The binder covers a largely helical surface of the putative RNase MJ1380 from Methanocaldococcus jannaschii. This surface combines a hydrophobic patch, a rim of acidic and basic side chains, and an adjoining loop. The binder is an antibody Fv, numbered sequentially along each chain.

Target sequence: MSKRDVKAFLYDILESANDVIEFTKDIDYNEFINNKMIRYAVIRALEIIGEASRYINNDFREKFPNVPWKEMVGLRNILIHKYFGIDYILLWKIVKEDVPKIKKEVEIV

Starting design: VH: EVQLVQSGAEVKKPGASVKVSCKASGYDFTRYDIHWVRQAPGQGLEWIGYISPHNGETTYARKFQGRVTMTADTSTSTVYMELSSLRSEDTAVYYCARTNGLFGDAFDYWGQGTLVTVSS VL: DVQVTQSPSSLSASVGDRVTITCRSSQSIDDNDPGNSLSWYLHKPGKAPQLLIYEASIRDSGVPDRFSGSGSGTDFTLTISSLQPEDFATYYCQQESTDGSTFGQGTKVEIK

Predicted structure:
């Protein structure tokens, strides 16, 4: 993978993380669960983080071990095995706790 | 510091049930699924099923449908696997394992294993 | 159910050898689709399995770079580029799909 290709995937990750933060910055949990458009947008942004993360090669990942690569890759599966839909409490925790960490660590790359 | 600590070895007779516990620590218990995998003597690894601790949802391998029940207790960060109608071929080491990351499909942290022996 | 079959069932090798283990699935595993994945584990007697590779080709944290995974569809390969003394173990592939999870029967790598 060329150096330019890795930058494109990192940009997609950062853009999606920023989108999640922006979509949710001025709302609380009750507003979140009552806004289907924001939840759909957040879920899609999380899936993009997961999909883009799969394309980062092993050598690059090993250079930046503080980035939570396997947490990020798993996000592409956010809707899988959710027969009764995603748990909104879990989704909210990811939005408020994991996404800021992803942004912080990927920005440093 | 992620740890999964399982209950001790069990000896059971055919037709009995066994309940193996798996206590999780070092992470947010509700964020990751717990899978159960066994290995009979001289055999490979065999997937049994999983439980999602945050809502109690389970999926079991077809072979174990009707004989296995998995439950989770979030107050103690513990999952349980109960296997009923035991047979001699259920003699195995039983492992619990955590998924590798948010909604991950592989298992990066494993319990130490619990030997269940079924003998007449 | 999806079944996965490993080849060979066992092999003998010396330190420094290149080792290749294959995993064949009864159904296509497209790891570009969410919920479909292929992983590789190392297992030694008396120890829990150790994750080596997930998502067909991603090395888990701390796994030496002599381990690599490749493949898609029905055919997947684990390669150990230069076998070390600690690599004598049984290796398992694992598929995950929306129908559940399945392990291969294992490949025992023995010292020659």
């Amino acid at each position: 993978m060329s150096k330019r290709d890795v930058k494109a995937f990192l940009y997609d990750i950062l853009e999606s993380a920023n989108d999640v933060i922006e979509f949710t910055k001025d709302i609380d949990y009750n507003e979140f669960i009552n806004n289907k458009m924001i939840r759909y947008a957040v879920i899609r942004a999380l899936e993009i983080i997961g999909e883009a993360s799969r394309y980062i090669n092993n050598d690059f990942r090993e250079k930046f071990p503080n980035v939570p690569w396997k947490e990020m890759v798993g996000l592409r599966n956010i809707l899988i095995h959710k027969y009764f839909g995603i748990d909104y409490i879990l989704l909210w925790k990811i939005v408020k706790e994991d996404v800021p960490k992803i942004k912080k660590e990927v920005e440093i790359v | 510091e992620v740890q999964l600590v399982q209950s001790g070895a069990e000896v059971k007779k055919p037709g009995a049930s066994v309940k193996v516990s798996c206590k999780a620590s070092g992470y947010d218990f509700t964020r990751y699924d717990i899978h159960w995998v066994r290995q009979a003597p001289g055999q490979g690894l065999e997937w049994i099923g999983y439980i999602s601790p945050h809502n109690g949802e389970t999926t079991y391998a077809r072979k174990f449908q009707g004989r296995v029940t998995m439950t989770a207790d979030t107050s103690t960060s513990t999952v349980y696997m109960e296997l009923s109608s035991l047979r001699s071929e259920d003699t195995a080491v039983y492992y619990c394992a955590r998924t590798n990351g948010l909604f991950g499909d592989a298992f990066d942290y494993w319990g130490q294993g619990t030997l269940v022996t079924v003998s007449s | 159910d999806v079944q996965v079959t490993q080849s060979p069932s066992s092999l003998s090798a010396s330190v420094g050898d290149r080792v290749t283990i294959t995993c064949r699935s009864s159904q296509s595993i497209d790891d570009n689709d969410p919920g479909n994945s292929l992983s590789w584990y190392l297992h030694k007697p008396g120890k829990a399995p150790q994750l080596l590779i997930y998502e067909a080709s991603i090395r888990d944290s701390g796994v030496p770079d002599r381990f690599s995974g490749s493949g898609s569809g029905t055919d997947f390969t684990l390669t150990i580029s230069s076998l070390q003394p600690e690599d004598f173990a049984t290796y398992y592939c694992q598929q995950e799909s929306t129908d559940g999870s399945t392990f291969g029967q294992g490949t025992k790598v023995e010292i020659k």

Binder residues are labelled heavy or light throughout, and unlabelled residues belong to the target. Initially, CDR-H3 lies against L75, I78, L90 and I94, CDR-L1 hydrogen-bonds to R54, R76 and N77, and CDR-H1 and CDR-L2 pair with charges on the rim. All structures and outcomes described here are computed predictions, and none has been measured. Each variant is compared with the working design, the best one so far.

## Variant 1

The replacement is N to A at heavy position 100, where the asparagine only grazes K70. The variant is about level by the score, so the starting design stays. Heavy A100 rests against K70, and heavy R98 gains a salt bridge to E71 while heavy D105 loses its hydrogen bond to N77. The amide appears dispensable.

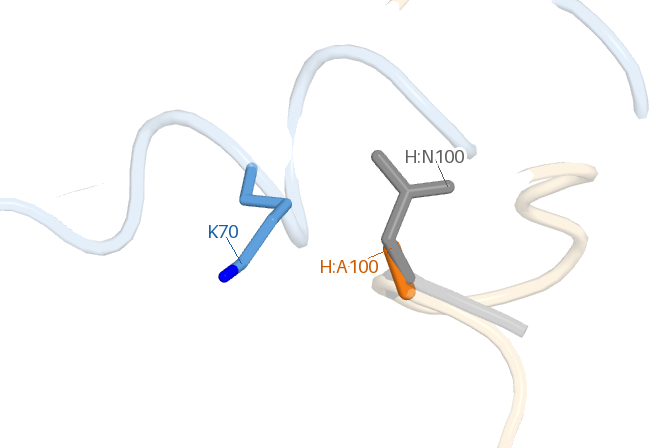
N to A at heavy position 100 beside K70, with the old side chain gray, the new one orange and the target blue. Only one of the repeated predictions is pictured each time, with dashes for its possible hydrogen bonds; the discussion ignores those that don't recur across predictions.

## Variant 2

This variant combines N to Q at heavy position 100, F to R at heavy 103, G to V at light 35 and I to Y at light 58. Heavy N100 grazes K70, heavy F103 fills the hydrophobic patch, light G35 makes a backbone hydrogen bond to N77, and light I58 touches R61 and V73. By the score it is far inferior, and it is discarded. No reliable binding arrangement is predicted. Placing a charge in the hydrophobic patch is one plausible cause.

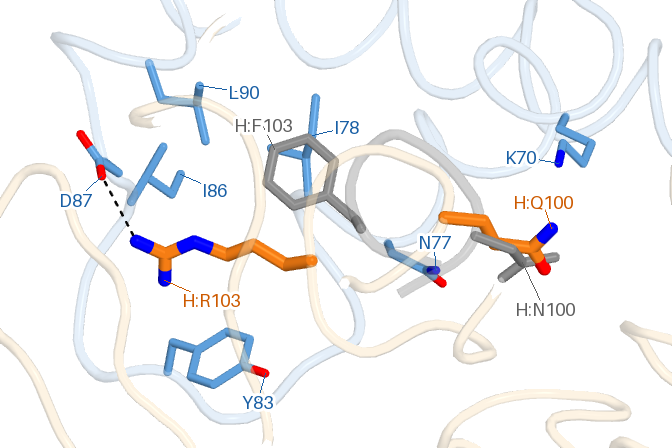
F to R at heavy 103 and N to Q at heavy 100, with K70, N77, I78 and L90.

## Variant 3

The replacement is L to F at heavy position 102. The leucine contacts E71, L75 and D98, with a backbone hydrogen bond to E71. The result is inferior by the score and is not kept. The ring adds contact with I94, but the backbone bond disappears, as do hydrogen bonds from CDR-L1 to R54 and R76. In these surroundings, accommodating the ring may disturb polar contacts elsewhere.

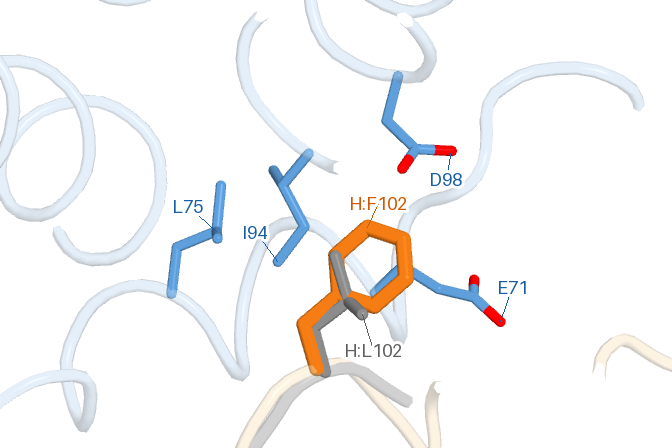
L to F at heavy 102, with E71, L75, I94 and D98.

## Variant 4

Here L to N at heavy position 102 accompanies P to E at light 34, R to I at light 59 and E to N at light 96. Heavy L102 contacts E71, L75 and D98, light P34 rests on I80, light R59 pairs with D59 and E62, and light E96 skims H81. The combination proves far inferior by the score and is dropped. The binder can no longer be placed with confidence, perhaps because nonpolar contact and charge pairing are removed together.

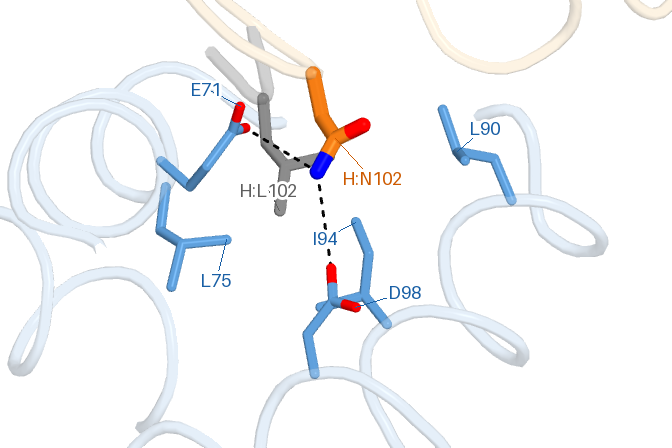
L to N at heavy 102, with E71, L75, L90, I94 and D98.

## Variant 5

N to Q at heavy position 100, at the edge of K70, is now made alone. This variant is far inferior by the score, leaving the working design unchanged. No dependable complex is predicted, so contacts cannot explain why glutamine fares so differently from alanine. This replacement could by itself account for variant 2.

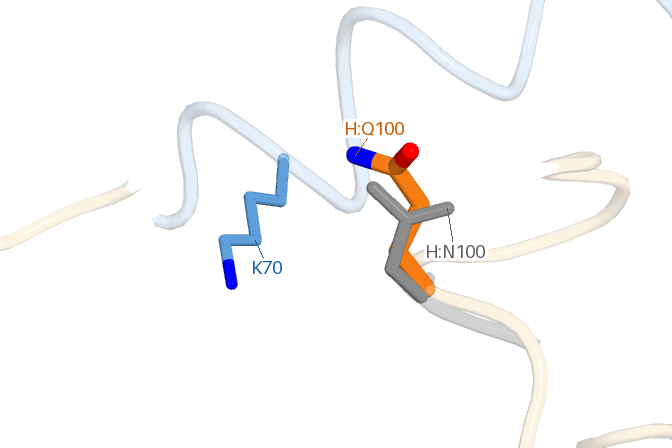
N to Q at heavy 100, beside K70.

## Variant 6

The replacements are G to H at heavy position 101, F to Y at heavy 103, G to S at light 35 and T to L at light 98. Heavy G101 skims K70 and E71, heavy F103 occupies the hydrophobic patch, light G35 bonds to N77, and light T98 grazes I80 and H81. Inferior by the score, the variant is set aside. The binder shifts: heavy H101 reaches H81 and L90, while heavy Y103 leaves I78, L90 and I94 for E71 and G74. Light S35 lacks the bond to N77. The displacement probably outweighs the new contact of light L98 with I80 and F84.

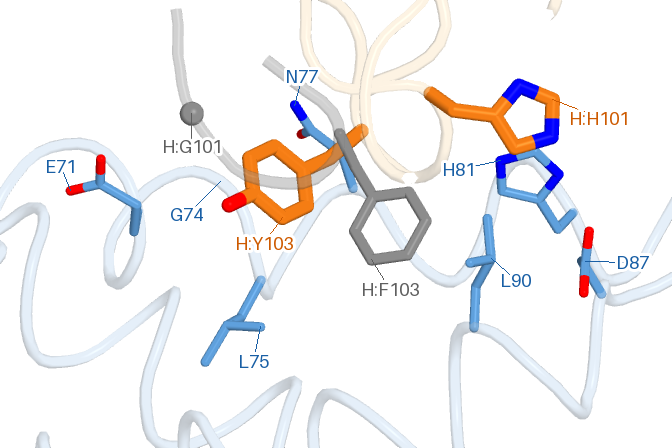
F to Y at heavy 103 and G to H at heavy 101, with E71, L75, N77, H81 and L90.

## Variant 7

The heavy chain receives E to G at position 57, L to W at 102, F to Y at 103 and D to I at 105. Heavy E57 touches F84, heavy L102 and F103 cover the hydrophobic patch, and heavy D105 bonds to N77. By the score there is little difference, and the variant is not adopted. The tryptophan extends to I94 and I102 and the tyrosine stays in the patch, but heavy G57 leaves F84 and CDR-L1 loses bonds to R54 and R76. Added packing may offset these losses.

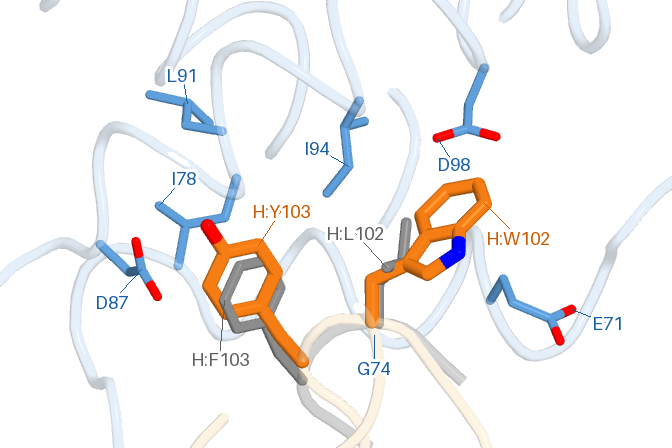
F to Y at heavy 103 and L to W at heavy 102, with E71, I78, I94 and D98.

## Variant 8

H to S at heavy position 54 joins D to P at light 31, N to D at light 32 and G to L at light 100. Heavy H54 contacts K82, D87 and L90. Light D31 forms a salt bridge and light N32 a hydrogen bond with R54, while light G100 has no consistent partner.

The variant is superior by the score and becomes the working design. Heavy S54 hydrogen-bonds to D87, light P31 retains backbone bonds to R54 and R76, and light D32 takes over the salt bridge while adding a backbone bond to R76. Light L100 makes no lasting contact. Proline may stiffen the loop around a better placed acid, although no replacement is isolated.

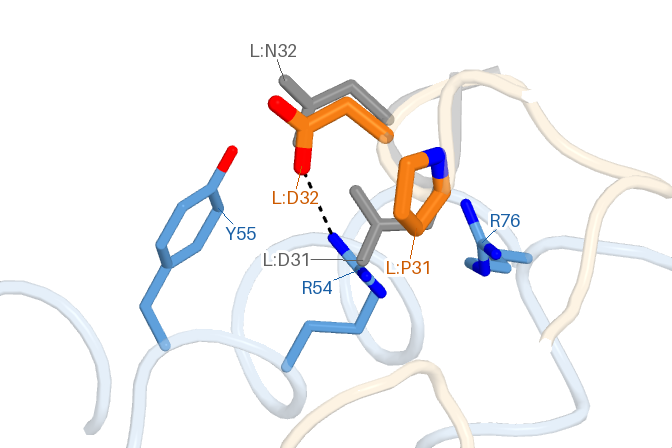
N to D at light 32 and D to P at light 31, with R54, Y55 and R76.

## Variant 9

The replacement is I to L at light position 58, which lies against R61 and V73. Slightly superior by the score, it is carried forward. Leucine keeps the same partners, and light Y54 gains a hydrogen bond to R61. Moving the side-chain branch outward may let that arginine settle more favorably.

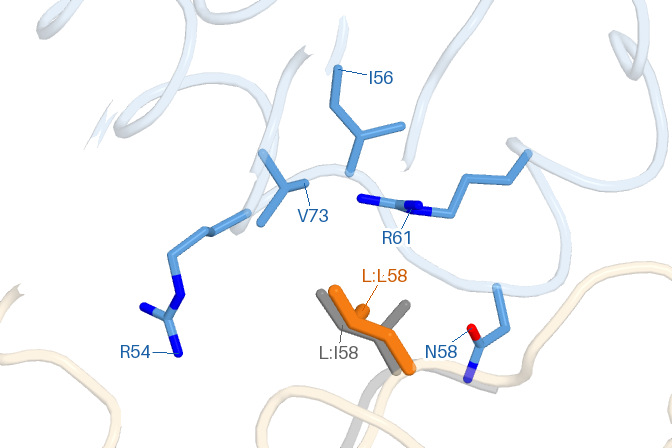
I to L at light 58, with R54, N58, R61 and V73.

## Variant 10

The light chain takes D to W at position 33, G to H at 35, L to W at 58 and R to D at 59. Light D33 and G35 make backbone bonds to R76 and N77 respectively, light L58 touches R61 and V73, and light R59 pairs with D59 and E62. The outcome is inferior by the score, and nothing is retained. Light H35 and W58 touch more of the target, but light D59 forfeits the salt bridges and sits near E62. Repulsion between these acids is a likely contributor.

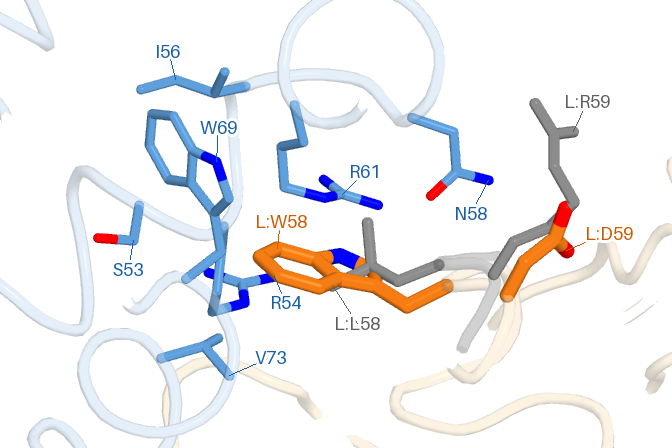
L to W at light 58 and R to D at light 59, with R54, N58, R61, W69 and V73.

## Variant 11

S to H at heavy position 54 and P to D at light 31 restore starting residues, alongside L to M at heavy 102 and L to F at light 58. Beforehand, heavy S54 bonds to D87, light P31 bonds to R54 and R76, heavy L102 contacts E71, L75, I94 and D98, and light L58 touches R61 and V73. This set is inferior by the score and is rejected. The methionine packs only against I94, light F58 leaves V73, and the R54 salt bridge returns from light 32 to light 31. Reduced packing and the partial reversal of variant 8 may both matter.

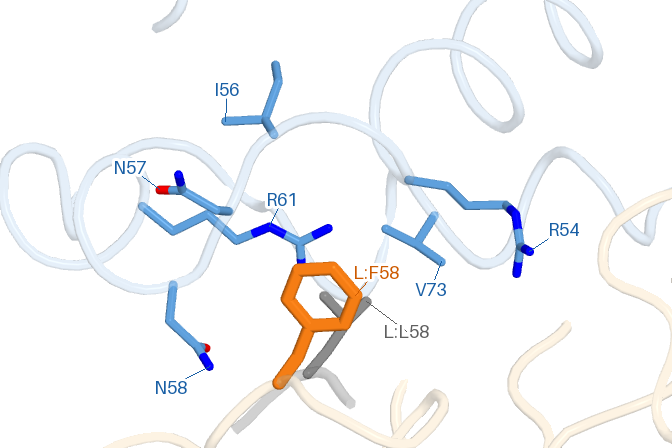
L to F at light 58, with N57, R61 and V73.

## Variant 12

This variant has D to W at heavy position 28, N to Y at heavy 100, L to H at heavy 102 and D to R at light 99. Heavy D28 pairs with K93, heavy N100 skims K70 and E71, heavy L102 lies against L75 and I94, and light D99 hydrogen-bonds to H81. The working design stands, as the variant is inferior by the score. Heavy H102 bonds to D98 but leaves L75, and heavy Y100 meets K70. Losing the K93 salt bridge and the bonds to H81 plausibly costs more than these contacts return.

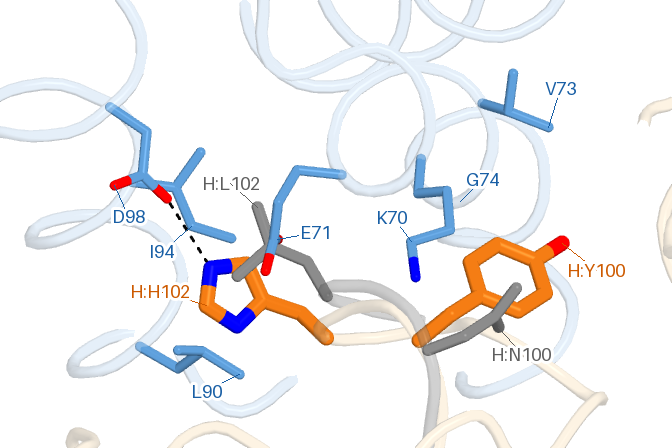
L to H at heavy 102 and N to Y at heavy 100, with K70, L90, I94 and D98.

## Variant 13

The replacement is R to K at heavy position 31, where arginine touches L90 and pairs with E97 and D98. Lysine is superior by the score and enters the working design. It preserves those contacts and also lies against K93. Its slimmer tip may fit more easily while supplying the same charge.

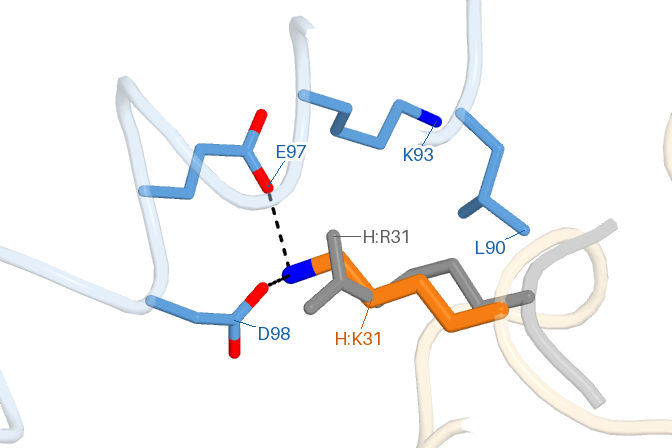
R to K at heavy 31, with L90, K93, E97 and D98.

## Variant 14

K to L at heavy position 31 comes with F to Y at heavy 103, D to F at heavy 105 and D to E at light 60. Heavy K31 pairs with E97 and D98, heavy F103 fills the hydrophobic patch, heavy D105 bonds to N77, and light D60 pairs with K70. By the score the variant is far inferior, and it goes no further. Heavy Y103 and light E60 keep their predecessors' contacts, whereas heavy L31 loses the salt bridges and heavy F105 the hydrogen bond. These polar losses, with others in the light chain, are the likelier cause.

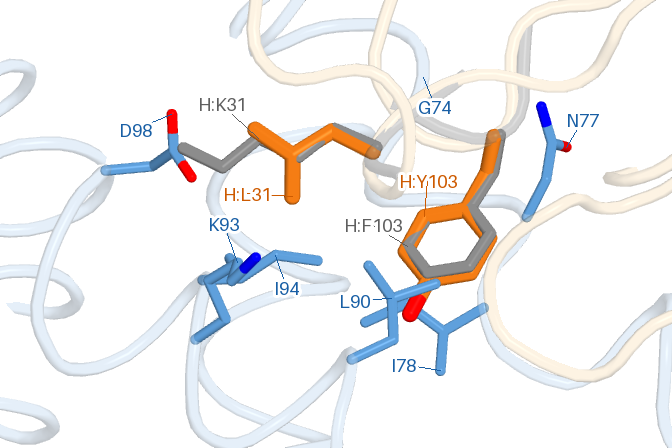
F to Y at heavy 103 and K to L at heavy 31, with N77, I78, L90, K93 and D98.

## Variant 15

The replacements are Y to H at heavy position 32, P to A at light 31, Y to H at light 54 and L to Q at light 58. Heavy Y32 bonds to E71, light P31 bonds to R54 and R76, light Y54 rests on K70, and light L58 touches R61 and V73. The result, far inferior by the score, is discarded. Neither histidine maintains the tyrosine's contact, light Q58 leaves V73, and light D32 loses its links to R54 and R76. The shorter rings may lack reach, and alanine may loosen CDR-L1.

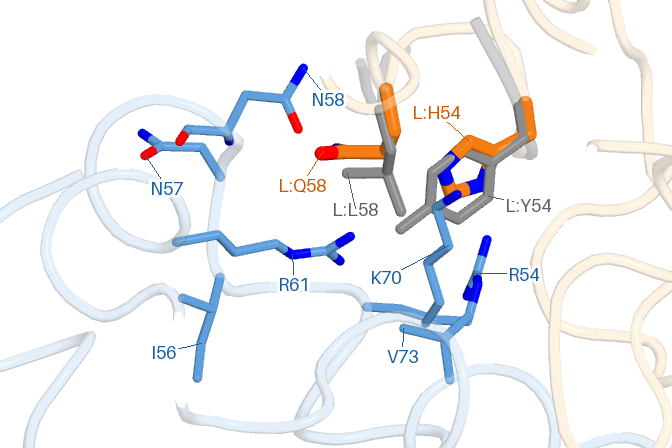
L to Q at light 58 and Y to H at light 54, with N58, R61, K70 and V73.

## Variant 16

The replacement is D to G at light position 99, whose aspartate touches and hydrogen-bonds to H81. The variant is roughly equivalent by the score, and the aspartate stays. Glycine hardly reaches H81, but heavy E57 gains a bond to the F84 backbone and light E55 one to R54. The lost contact seems minor or readily compensated.

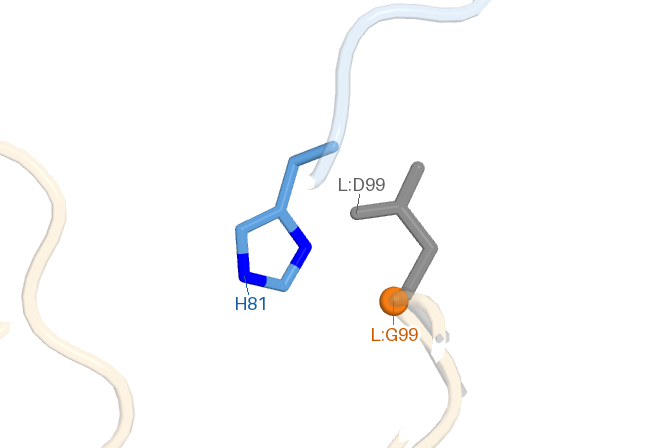
D to G at light 99, beside H81.

## Variant 17

L to F at heavy position 102 and F to Y at heavy 103 accompany D to L at light 33 and T to D at light 98. The old heavy residues cover the hydrophobic patch, light D33 makes a backbone bond to R76, and light T98 has no regular partner. The variant is slightly superior by the score and becomes the working design. Both rings preserve the existing contacts, light L33 keeps the backbone bond, and light D98 grazes H81. Heavy Y32 gains packing against E71, while light D99 loses a hydrogen bond to H81. Because heavy F102 alone is inferior in variant 3, its effect may depend on context or be offset here.

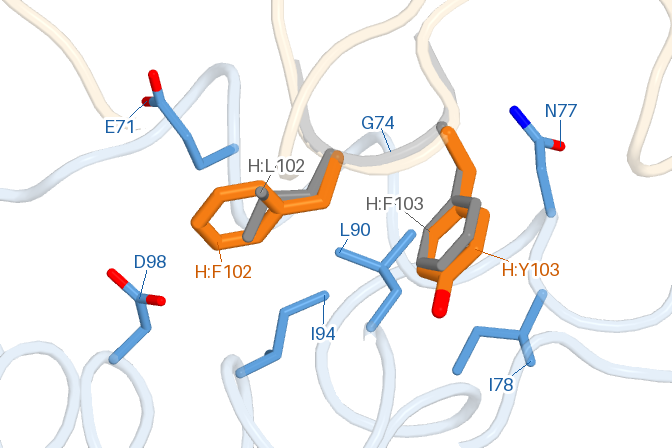
F to Y at heavy 103 and L to F at heavy 102, with E71, N77, I78, L90 and I94.

## The resulting interface

Variant 17 is the best design overall, far superior to the start by the score, with a confidently predicted interface. It carries heavy K31, S54, F102 and Y103, and light P31, D32, L33, L58, D98 and L100.

Final design: VH: EVQLVQSGAEVKKPGASVKVSCKASGYDFTKYDIHWVRQAPGQGLEWIGYISPSNGETTYARKFQGRVTMTADTSTSTVYMELSSLRSEDTAVYYCARTNGFYGDAFDYWGQGTLVTVSS VL: DVQVTQSPSSLSASVGDRVTITCRSSQSIDPDLPGNSLSWYLHKPGKAPQLLIYEASLRDSGVPDRFSGSGSGTDFTLTISSLQPEDFATYYCQQESDDLSTFGQGTKVEIK

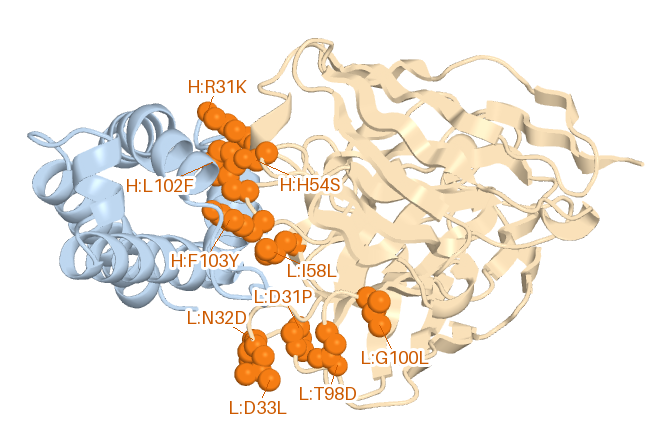
The final complex, with the target pale blue, the binder pale orange and side chains that differ from the start as orange spheres.

The predictions favor a hydrophobic center surrounded by matched charges. Over L75, I78, L90 and I94, they favor phenylalanine or tyrosine at heavy 103, beside leucine or, in some contexts, an aromatic residue at heavy 102. At heavy 31, facing E97 and D98, lysine is preferred to arginine, and at light 58 leucine is slightly preferred to isoleucine. These last preferences rest on single replacements.

Combined replacements suggest, less firmly, an acid at light 32 for R54 with proline at light 31, a base at light 59 for D59 and E62, and serine at heavy 54 for D87. They also support keeping the tyrosines at heavy 32 and light 54, and the CDR-L1 backbone bonds to R76 and N77. The predictions disfavor glutamine at heavy 100, as well as combinations that remove the rim's salt bridges or put polar side chains in place of the hydrophobic ones at heavy 102 and 103. Larger side chains that merely touch more of this target do not reliably improve predicted binding.